A loop leucine, with a histidine and a short, partly charged helix nearby, marks this site on 8-oxo-dGTP diphosphatase from Nocardiopsaceae. The binder is a 63-residue minibinder that meets the site with two helices.

Target sequence: MTIPPNQEDGSGPTTAAAAIVPGPDWTLTFVLRNRGVHSGHWLLPRGDLAPEESAEQAARRHAAWQAGVRTGALAPTGIYEIRGHDDGQPYQVRLHVYRALRQCPTGELEHDTAGEAGVAELRQAHPHQVLPHPADMRVLNDAGLADYDPDLVGRLLAADGAVLTRVDRNE

Starting binder: SRRRRRRRRRIARNLRYLPIIIEEFERAQGNPPGSSPEVFESLLSLIEAVIPQIVRAIAALRQ

Co-folded model of the target and the binder:
Amino acid sequence: MTIPPNQEDGSGPTTAAAAIVPGPDWTLTFVLRNRGVHSGHWLLPRGDLAPEESAEQAARRHAAWQAGVRTGALAPTGIYEIRGHDDGQPYQVRLHVYRALRQCPTGELEHDTAGEAGVAELRQAHPHQVLPHPADMRVLNDAGLADYDPDLVGRLLAADGAVLTRVDRNE
Amino acid sequence: SRRRRRRRRRIARNLRYLPIIIEEFERAQGNPPGSSPEVFESLLSLIEAVIPQIVRAIAALRQ
């Protein structure tokens, strides 16, 4: 299987990959999306898998294209199911998350300056210097890279109408 | 314009989230035995991060 199953009727989950990319001075790399799921939020770089692409390859590619970073080695940090509504339309995403094992300053690669990836802004900032989408706040907490209040994250998820479930943990 | 619409959407989101962050901050102050110092500091930092973003976004709308 190399193509997301929702092509047939648009009802199945999509598979996407995200990259947690450290920058200098204890920063992480965030992009501000201007369209798509969770538009208007600061998010970890991410996107759908291409045909025959692994989730790790997708995470690396999206980090490169959206943030201009060369990540090097990646380690998995979790797999999540995210569902909710975007402009009244239901969505369901299975998100594979990876962390870069080194600091990756921006500017090593050219990135999408034309905004074709739906990225309006790029920042390397400390986790508490921006307000990420609450799903990404929990992803960062789980990876040990942020310490957002879990009760706050839960309330922000509820206010956003998003449900986040970690699905890669065994019994 | 699309740029203005995007800025209004960001302002609306932050205005929706900020009261929740403030309530959690007030709750942490009113219930200190159940709150760690890291939680209090984190919530304060988020409040301090959000306010300037709203101010900058409003200023940008006025151009």
């Amino acid at each position: 299987m190399t193509i997301p199953p929702n092509q047939e009727d648009g009802s199945g989950p999509t598979t996407a990959a995200a990259a947690i990319v450290p920058g200098p001075d204890w920063t992480l790399t965030f992009v501000l999306r201007n369209r798509g799921v969770h538009s208007g939020h600061w998010l970890l770089p991410r996107g759908d898998l291409a045909p025959e692409e692994s989730a790790e390859q997708a995470a690396r590619r999206h980090a490169a294209w959206q943030a201009g970073v060369r990540t090097g080695a990646l380690a998995p940090t979790g797999i999540y199911e995210i569902r909710g509504h975007d402009d009244g339309q239901p969505y369901q995403v299975r998100l594979h998350v990876y962390r870069a094992l080194r600091q990756c300053p921006t500017g090593e690669l050219e990135h999408d300056t034309a905004g074709e990836a739906g990225v309006a802004e790029l920042r390397q900032a400390h986790p508490h210097q921006v307000l990420p989408h609450p799903a990404d706040m929990r992803v960062l907490n789980d990876a040990g890279l942020a310490d957002y209040d879990p009760d706050l994250v839960g309330r922000l998820l509820a206010a956003d109408g998003a449900v986040l479930t970690r699905v890669d943990r065994n019994e | 314009s699309r740029r203005r619409r995007r800025r209004r959407r960001r302002i609306a989101r932050n205005l929706r989230y900020l009261p929740i962050i403030i309530e959690e901050f007030e709750r942490a102050q009113g219930n200190p035995p159940g709150s760690s110092p890291e939680v209090f500091e984190s919530l304060l930092s988020l409040i301090e991060a959000v306010i300037p973003q709203i101010v900058r976004a409003i200023a940008a709308l006025r151009q």

Every structure and every effect on binding described here comes from computation rather than experiment. Each variant is made from the reference, the best design so far, beginning with the starting binder. Mutations and unlabelled residues belong to the binder.

Problem: What does Arg13→Ser + Tyr17→Leu do in helix 1?

Solution: Computed binding goes down sharply, and the variant has no reliable docked position. In the reference, both residues touch target His41, while Tyr17 also lies against target Leu131, Pro134 and Leu156 and hydrogen-bonds to target Asp160. Leucine lacks both ring and hydroxyl, a plausible cause, though the mutations are not separated.

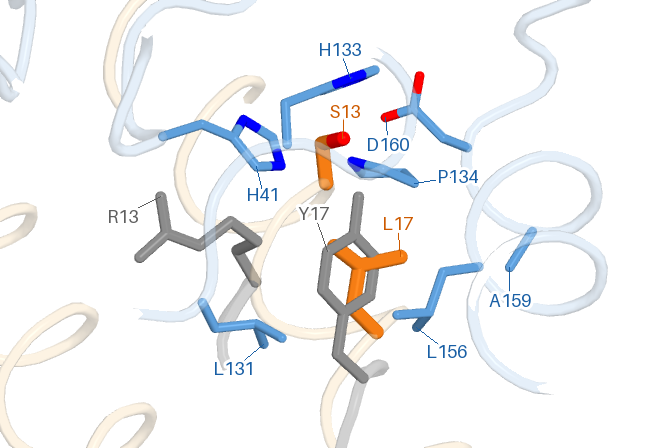
Arg13→Ser and Tyr17→Leu near target His41, Leu131 and Asp160, with old side chains gray, new ones orange and target residues blue. Throughout, dashed lines are the polar contacts of just the one model drawn; some don't hold up in repeat predictions, and the text doesn't count them.

Problem: How does Ile20→Ala + Ala49→Gln, one mutation per helix, fare?

Solution: Computed binding falls steeply, leaving no dependable complex. Ile20 originally rests on target Arg155 and Leu156, and Ala49 on target Gln129. Lost nonpolar surface, added bulk or both could be responsible.

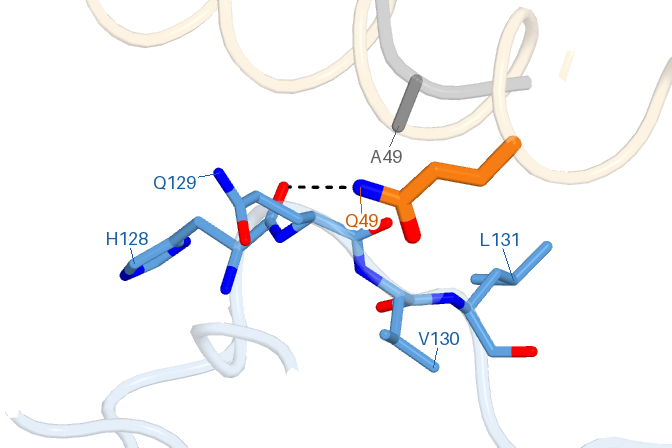
Ala49→Gln beside target His128, Gln129, Val130 and Leu131.

Problem: What follows from Arg10→Glu + Arg13→Ser in helix 1?

Solution: Computed binding goes up, and this variant becomes the reference. Position 10 still touches target Leu32 and Gly40, and position 13 target His41. Elsewhere, Arg9 gains a hydrogen bond to target Ser39 and a salt bridge to target Asp86, while Gln53 reaches target Trp42. Thinning the crowded arginines may let the helix settle better.

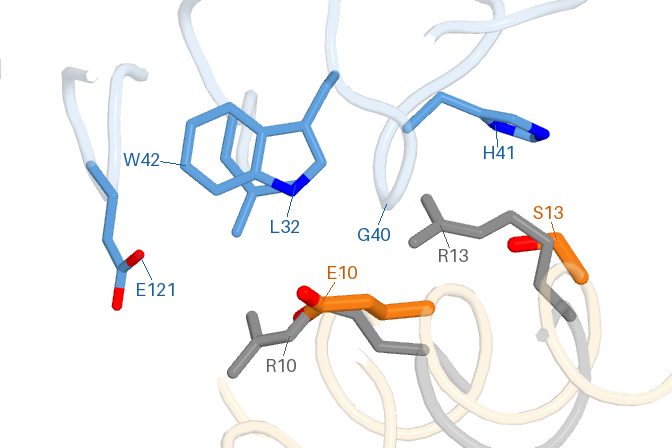
Arg10→Glu and Arg13→Ser near target Leu32, Gly40 and His41.

Problem: What is the effect of Glu10→Asp + Asn14→Phe, a helical turn apart?

Solution: There is a large drop in computed binding. Asn14 only grazes target Leu131, whereas phenylalanine lies against it and target Gly40. The shorter Asp10, however, loses target Leu32. That lost reach, or a poorly accommodated ring, may outweigh the added contact.

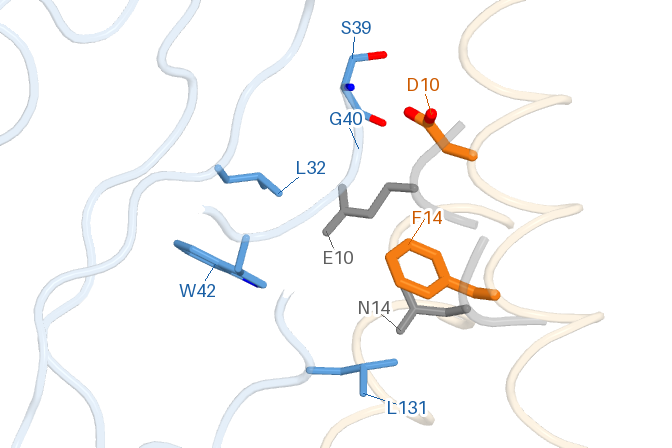
Glu10→Asp and Asn14→Phe with target Leu32, Gly40 and Leu131.

Problem: How does Glu23→Gln + Val50→Arg compare with the reference?

Solution: Computed binding is far lower, and the binder's placement becomes uncertain. Glutamine cannot keep the salt bridge from helix 1 to target Arg155, and arginine puts a charge where Val50, in helix 2, meets the nonpolar target Leu131. Either could be costly.

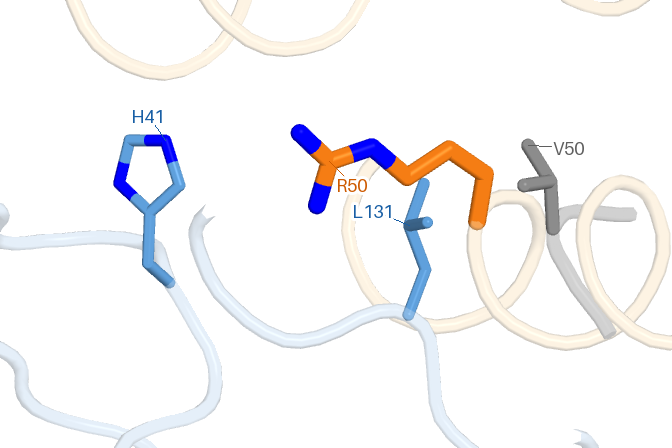
Val50→Arg near target His41 and Leu131.

Problem: What happens with Arg16→Leu + Leu46→Met?

Solution: Computed binding goes down markedly. In helix 1, Leu16 keeps contact with target Ala159 but gives up the salt bridge to target Asp160. In helix 2, Met46 retains target Tyr148 and adds target Leu152. Lost charge pairing or methionine's flexibility may contribute, but the contacts do not explain so large a fall.

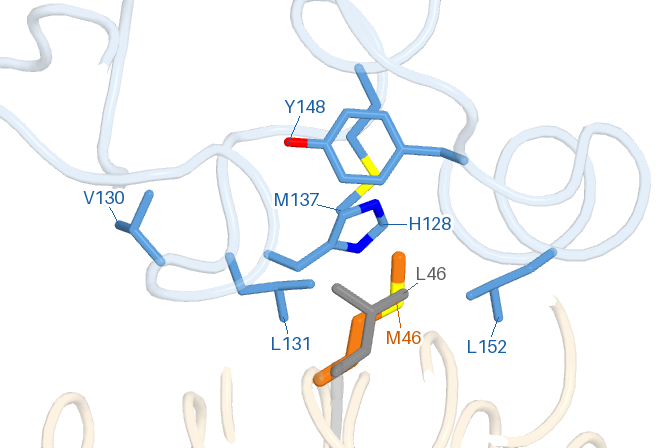
Leu46→Met among target Leu131, Tyr148 and Leu152.

Problem: What does Ala49→Gln + Ala57→Glu do in helix 2?

Solution: Computed binding drops heavily, with no trustworthy docking. Ala49 sits against target Gln129 and Val130 in the reference, whereas Ala57 has no stable partner. Crowding at position 49 seems the likelier cause, although the new charge could matter.

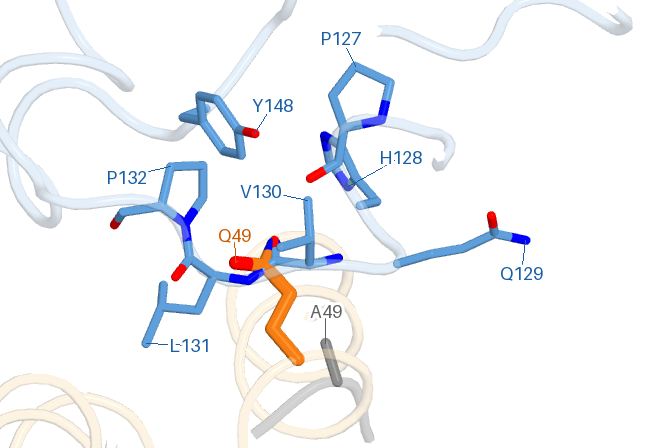
Ala49→Gln, laid onto the earlier design's pose, near target Gln129 and Val130.

Problem: How does Ala49→Tyr + Arg56→Asn fare in the same helix?

Solution: Computed binding again goes far down, and no convincing complex emerges. Tyrosine may be too large to fit against target Gln129 and Val130. Replacing Arg56 also removes a salt bridge to target Glu121, along with a nearby like charge facing target Arg123, so the cause stays unresolved.

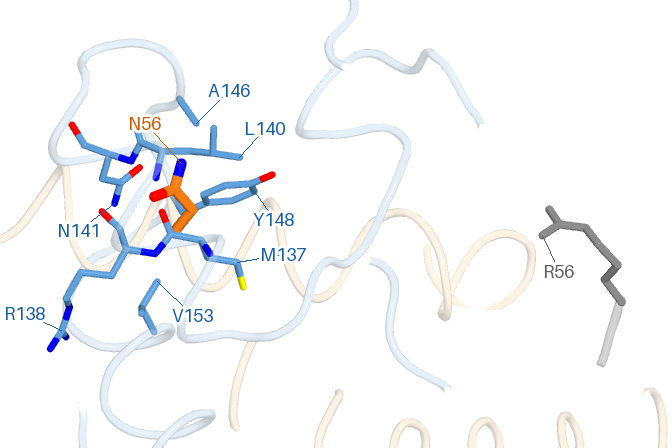
Arg56→Asn, laid onto the earlier design's pose, with target Met137, Arg138 and Asn141.

Problem: What results from Arg2→Lys + Ala49→Leu?

Solution: Computed binding goes down. Near the binder's start, Lys2 keeps a positive charge beside target Arg35 and now touches it. Leu49 adds target Leu131 to alanine's contacts, but Leu46, Val50 and Gln53 lose target Tyr148, Leu131 and Trp42, respectively. The larger side chain may prop helix 2 away from the surface.

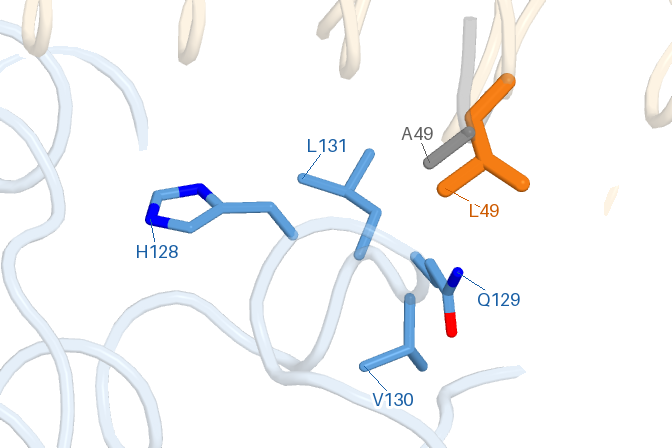
Ala49→Leu beside target Gln129, Val130 and Leu131.

Problem: Which way does Glu10→Asp + Ser13→Arg move the prediction?

Solution: Computed binding declines. Arg13 stays on target His41 and adds a hydrogen bond to the backbone of target Ser39, but Asp10 again falls short of target Leu32. Arg16 also loses target Ala159, and Gln53 its hydrogen bond to the backbone of target Leu131. Both aspartate variants suggest that length matters at position 10, though neither isolates it.

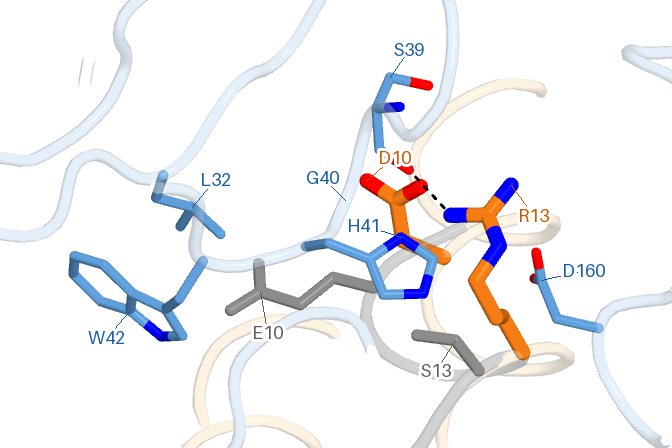
Glu10→Asp and Ser13→Arg near target Leu32, Ser39 and His41.

Problem: What comes of Tyr17→Arg + Ile20→Val in helix 1?

Solution: Computed binding plunges, and the binder cannot be placed reliably. Arginine probably substitutes poorly for a ring that covers nonpolar residues while its hydroxyl bonds to target His41 and Asp160. Valine also offers less surface to target Arg155 and Leu156.

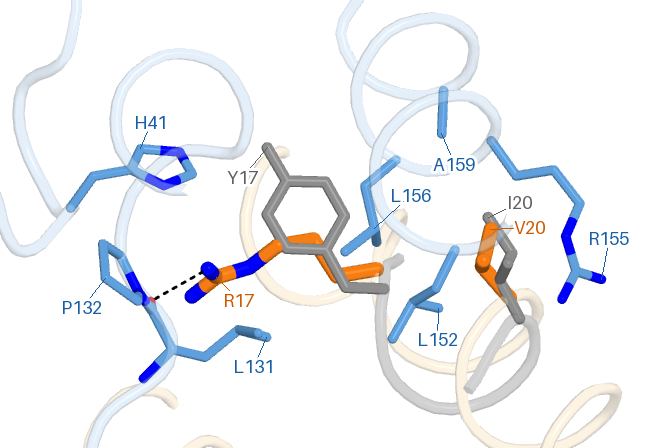
Tyr17→Arg and Ile20→Val with target His41, Leu131, Arg155 and Leu156.

Problem: What does Glu10→Ser do alone?

Solution: Computed binding goes down greatly, without a credible bound arrangement. Glutamate lies along target Leu32 and Gly40, as the original arginine does. Since long side chains of either charge make these contacts, serine's shortness is a likely fault.

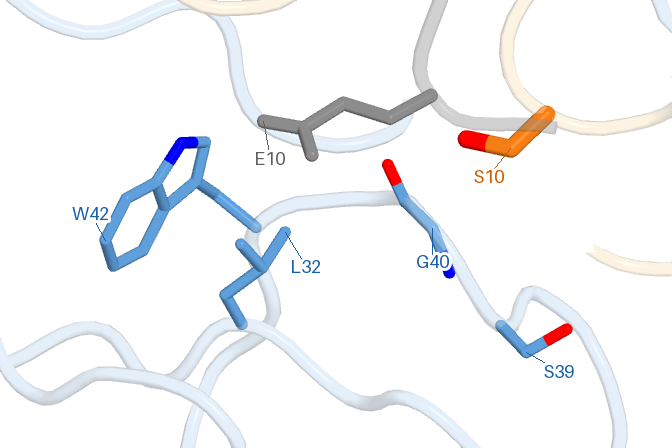
Glu10→Ser near target Leu32, Gly40 and Trp42.

Problem: What does Arg6→Ser do, one turn earlier?

Solution: Computed binding rises, making this the reference. Arg6 touches target Leu32, Asn34 and Gly40 and hydrogen-bonds to that asparagine, whereas serine merely touches the asparagine. In exchange, Arg5 pairs with target Asp87, Arg7 reaches target Leu32, and Glu10 hydrogen-bonds to target Trp42. A small residue here apparently frees its neighbours to engage.

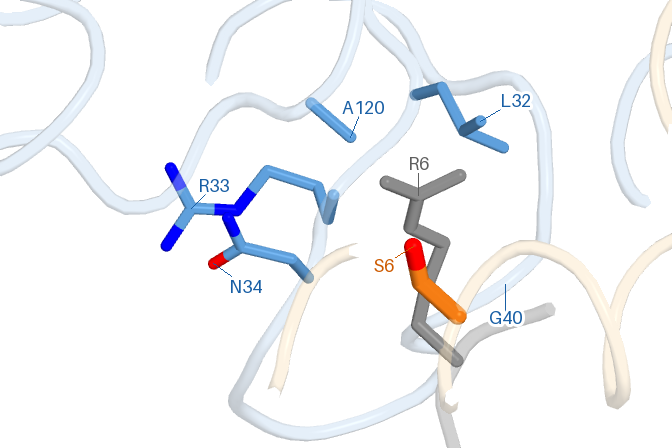
Arg6→Ser beside target Leu32, Asn34 and Gly40.

Problem: How does Tyr17→Lys fare on its own?

Solution: Computed binding falls sharply. Lysine keeps a hydrogen bond to target His41 and contact with target Leu131 and Leu156, but loses target Pro134 and Asp160 and no longer lies against the histidine. A flexible chain seems unable to replace tyrosine's broad face and well-placed hydroxyl.

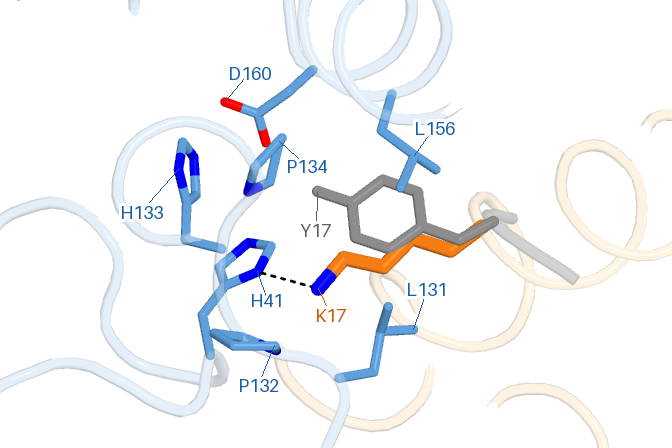
Tyr17→Lys among target His41, Leu131, Pro134 and Asp160.

Problem: What is the effect of Arg16→Gln + Leu43→Glu?

Solution: Computed binding is essentially unchanged, so the reference stays. Gln16 trades the salt bridge with target Asp160 for contact with target Ala159 and a hydrogen bond to its backbone. In helix 2, Glu43 leaves target Leu152 for the like-charged target Asp149. Both positions may be tolerant, or the effects may cancel.

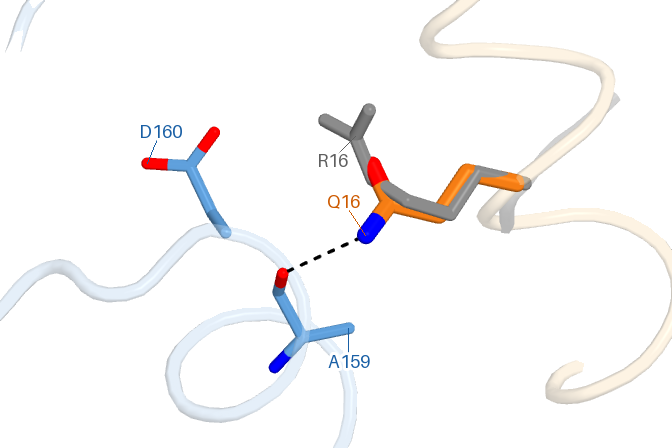
Arg16→Gln with target Ala159 and Asp160.

Problem: What follows from Glu24→Phe + Ser42→Asn, one in each helix?

Solution: Computed binding goes up, and both mutations enter the reference. Glu24 forms a salt bridge with target Arg155 but sits near the acidic target Asp149 and Asp151. Phenylalanine lies against all three and target Leu152, plausibly relieving repulsion while covering more surface. Position 42 touches target His128 before and after, and its share is unknown.

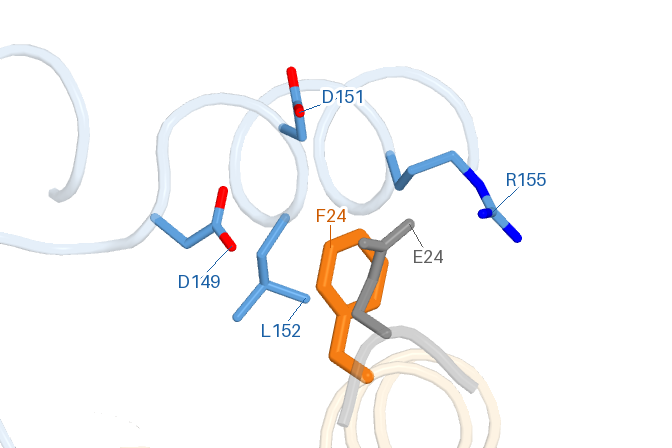
Glu24→Phe near target Asp149, Asp151, Leu152 and Arg155.

Problem: What happens with the adjacent mutation Glu23→Trp?

Solution: Computed binding decreases. The salt bridge to target Arg155 gives way to a glancing contact, and Ile20 loses that arginine too. This position appears to benefit more from complementary charge than from bulk.

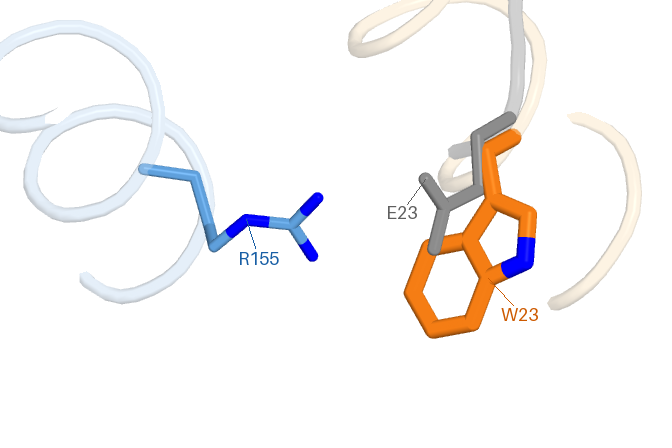
Glu23→Trp beside target Arg155.

Problem: How does Ser6→Arg + Gln53→Met compare with the reference?

Solution: Computed binding goes down. In helix 2, Met53 keeps target Trp42 and adds target Leu32. Position 6 shifts from target Asn34 to target Ser39, Arg9 loses its hydrogen bond to that serine, and Arg7 its salt bridge to target Glu121. This fits the earlier preference for Ser6, though methionine may contribute.

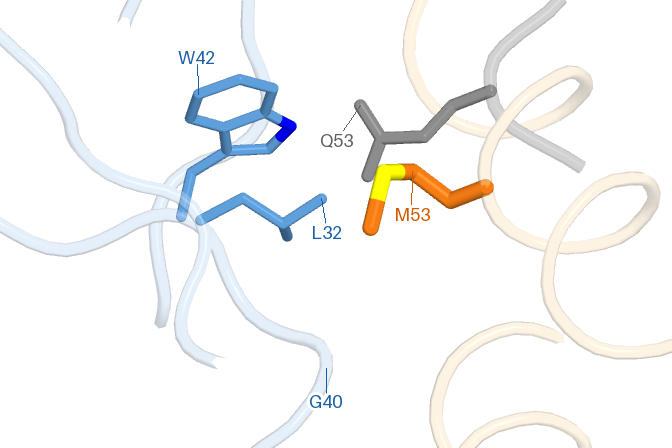
Gln53→Met near target Leu32, Gly40 and Trp42.

The best design carries Arg6→Ser + Arg10→Glu + Arg13→Ser + Glu24→Phe + Ser42→Asn. Its computed binding is far above the starting binder's, and its interface is predicted with confidence.

Final binder: SRRRRSRRREIASNLRYLPIIIEFFERAQGNPPGSSPEVFENLLSLIEAVIPQIVRAIAALRQ

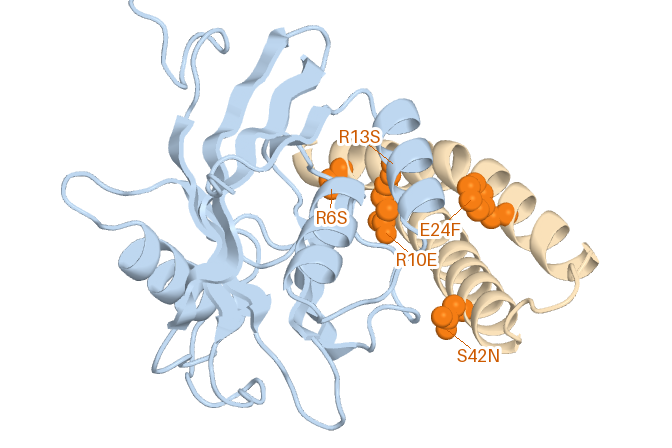
The whole final complex, with the target pale blue, the binder pale orange and side chains that differ from the start as orange spheres.

The predictions favor an interface built around Tyr17, whose ring covers target Leu131, Pro134 and Leu156 and whose hydroxyl bonds to target His41 and Asp160. Nonpolar Ile20, Ile21 and Val50 adjoin it. Around target Arg155, they favor an acid at position 23 and, on evidence from a paired change, phenylalanine at 24.

Near target Leu32 and Gly40, the preferred combination is glutamate at 10 and a small residue at 6, with Arg5, Arg7 and Arg9 pairing with target acids. Alanine appears best at 49, against the target loop. The predictions argue against replacing Tyr17 or shortening residue 10 and, less conclusively, against enlarging residue 49, trimming Ile20 or putting a charge at 50.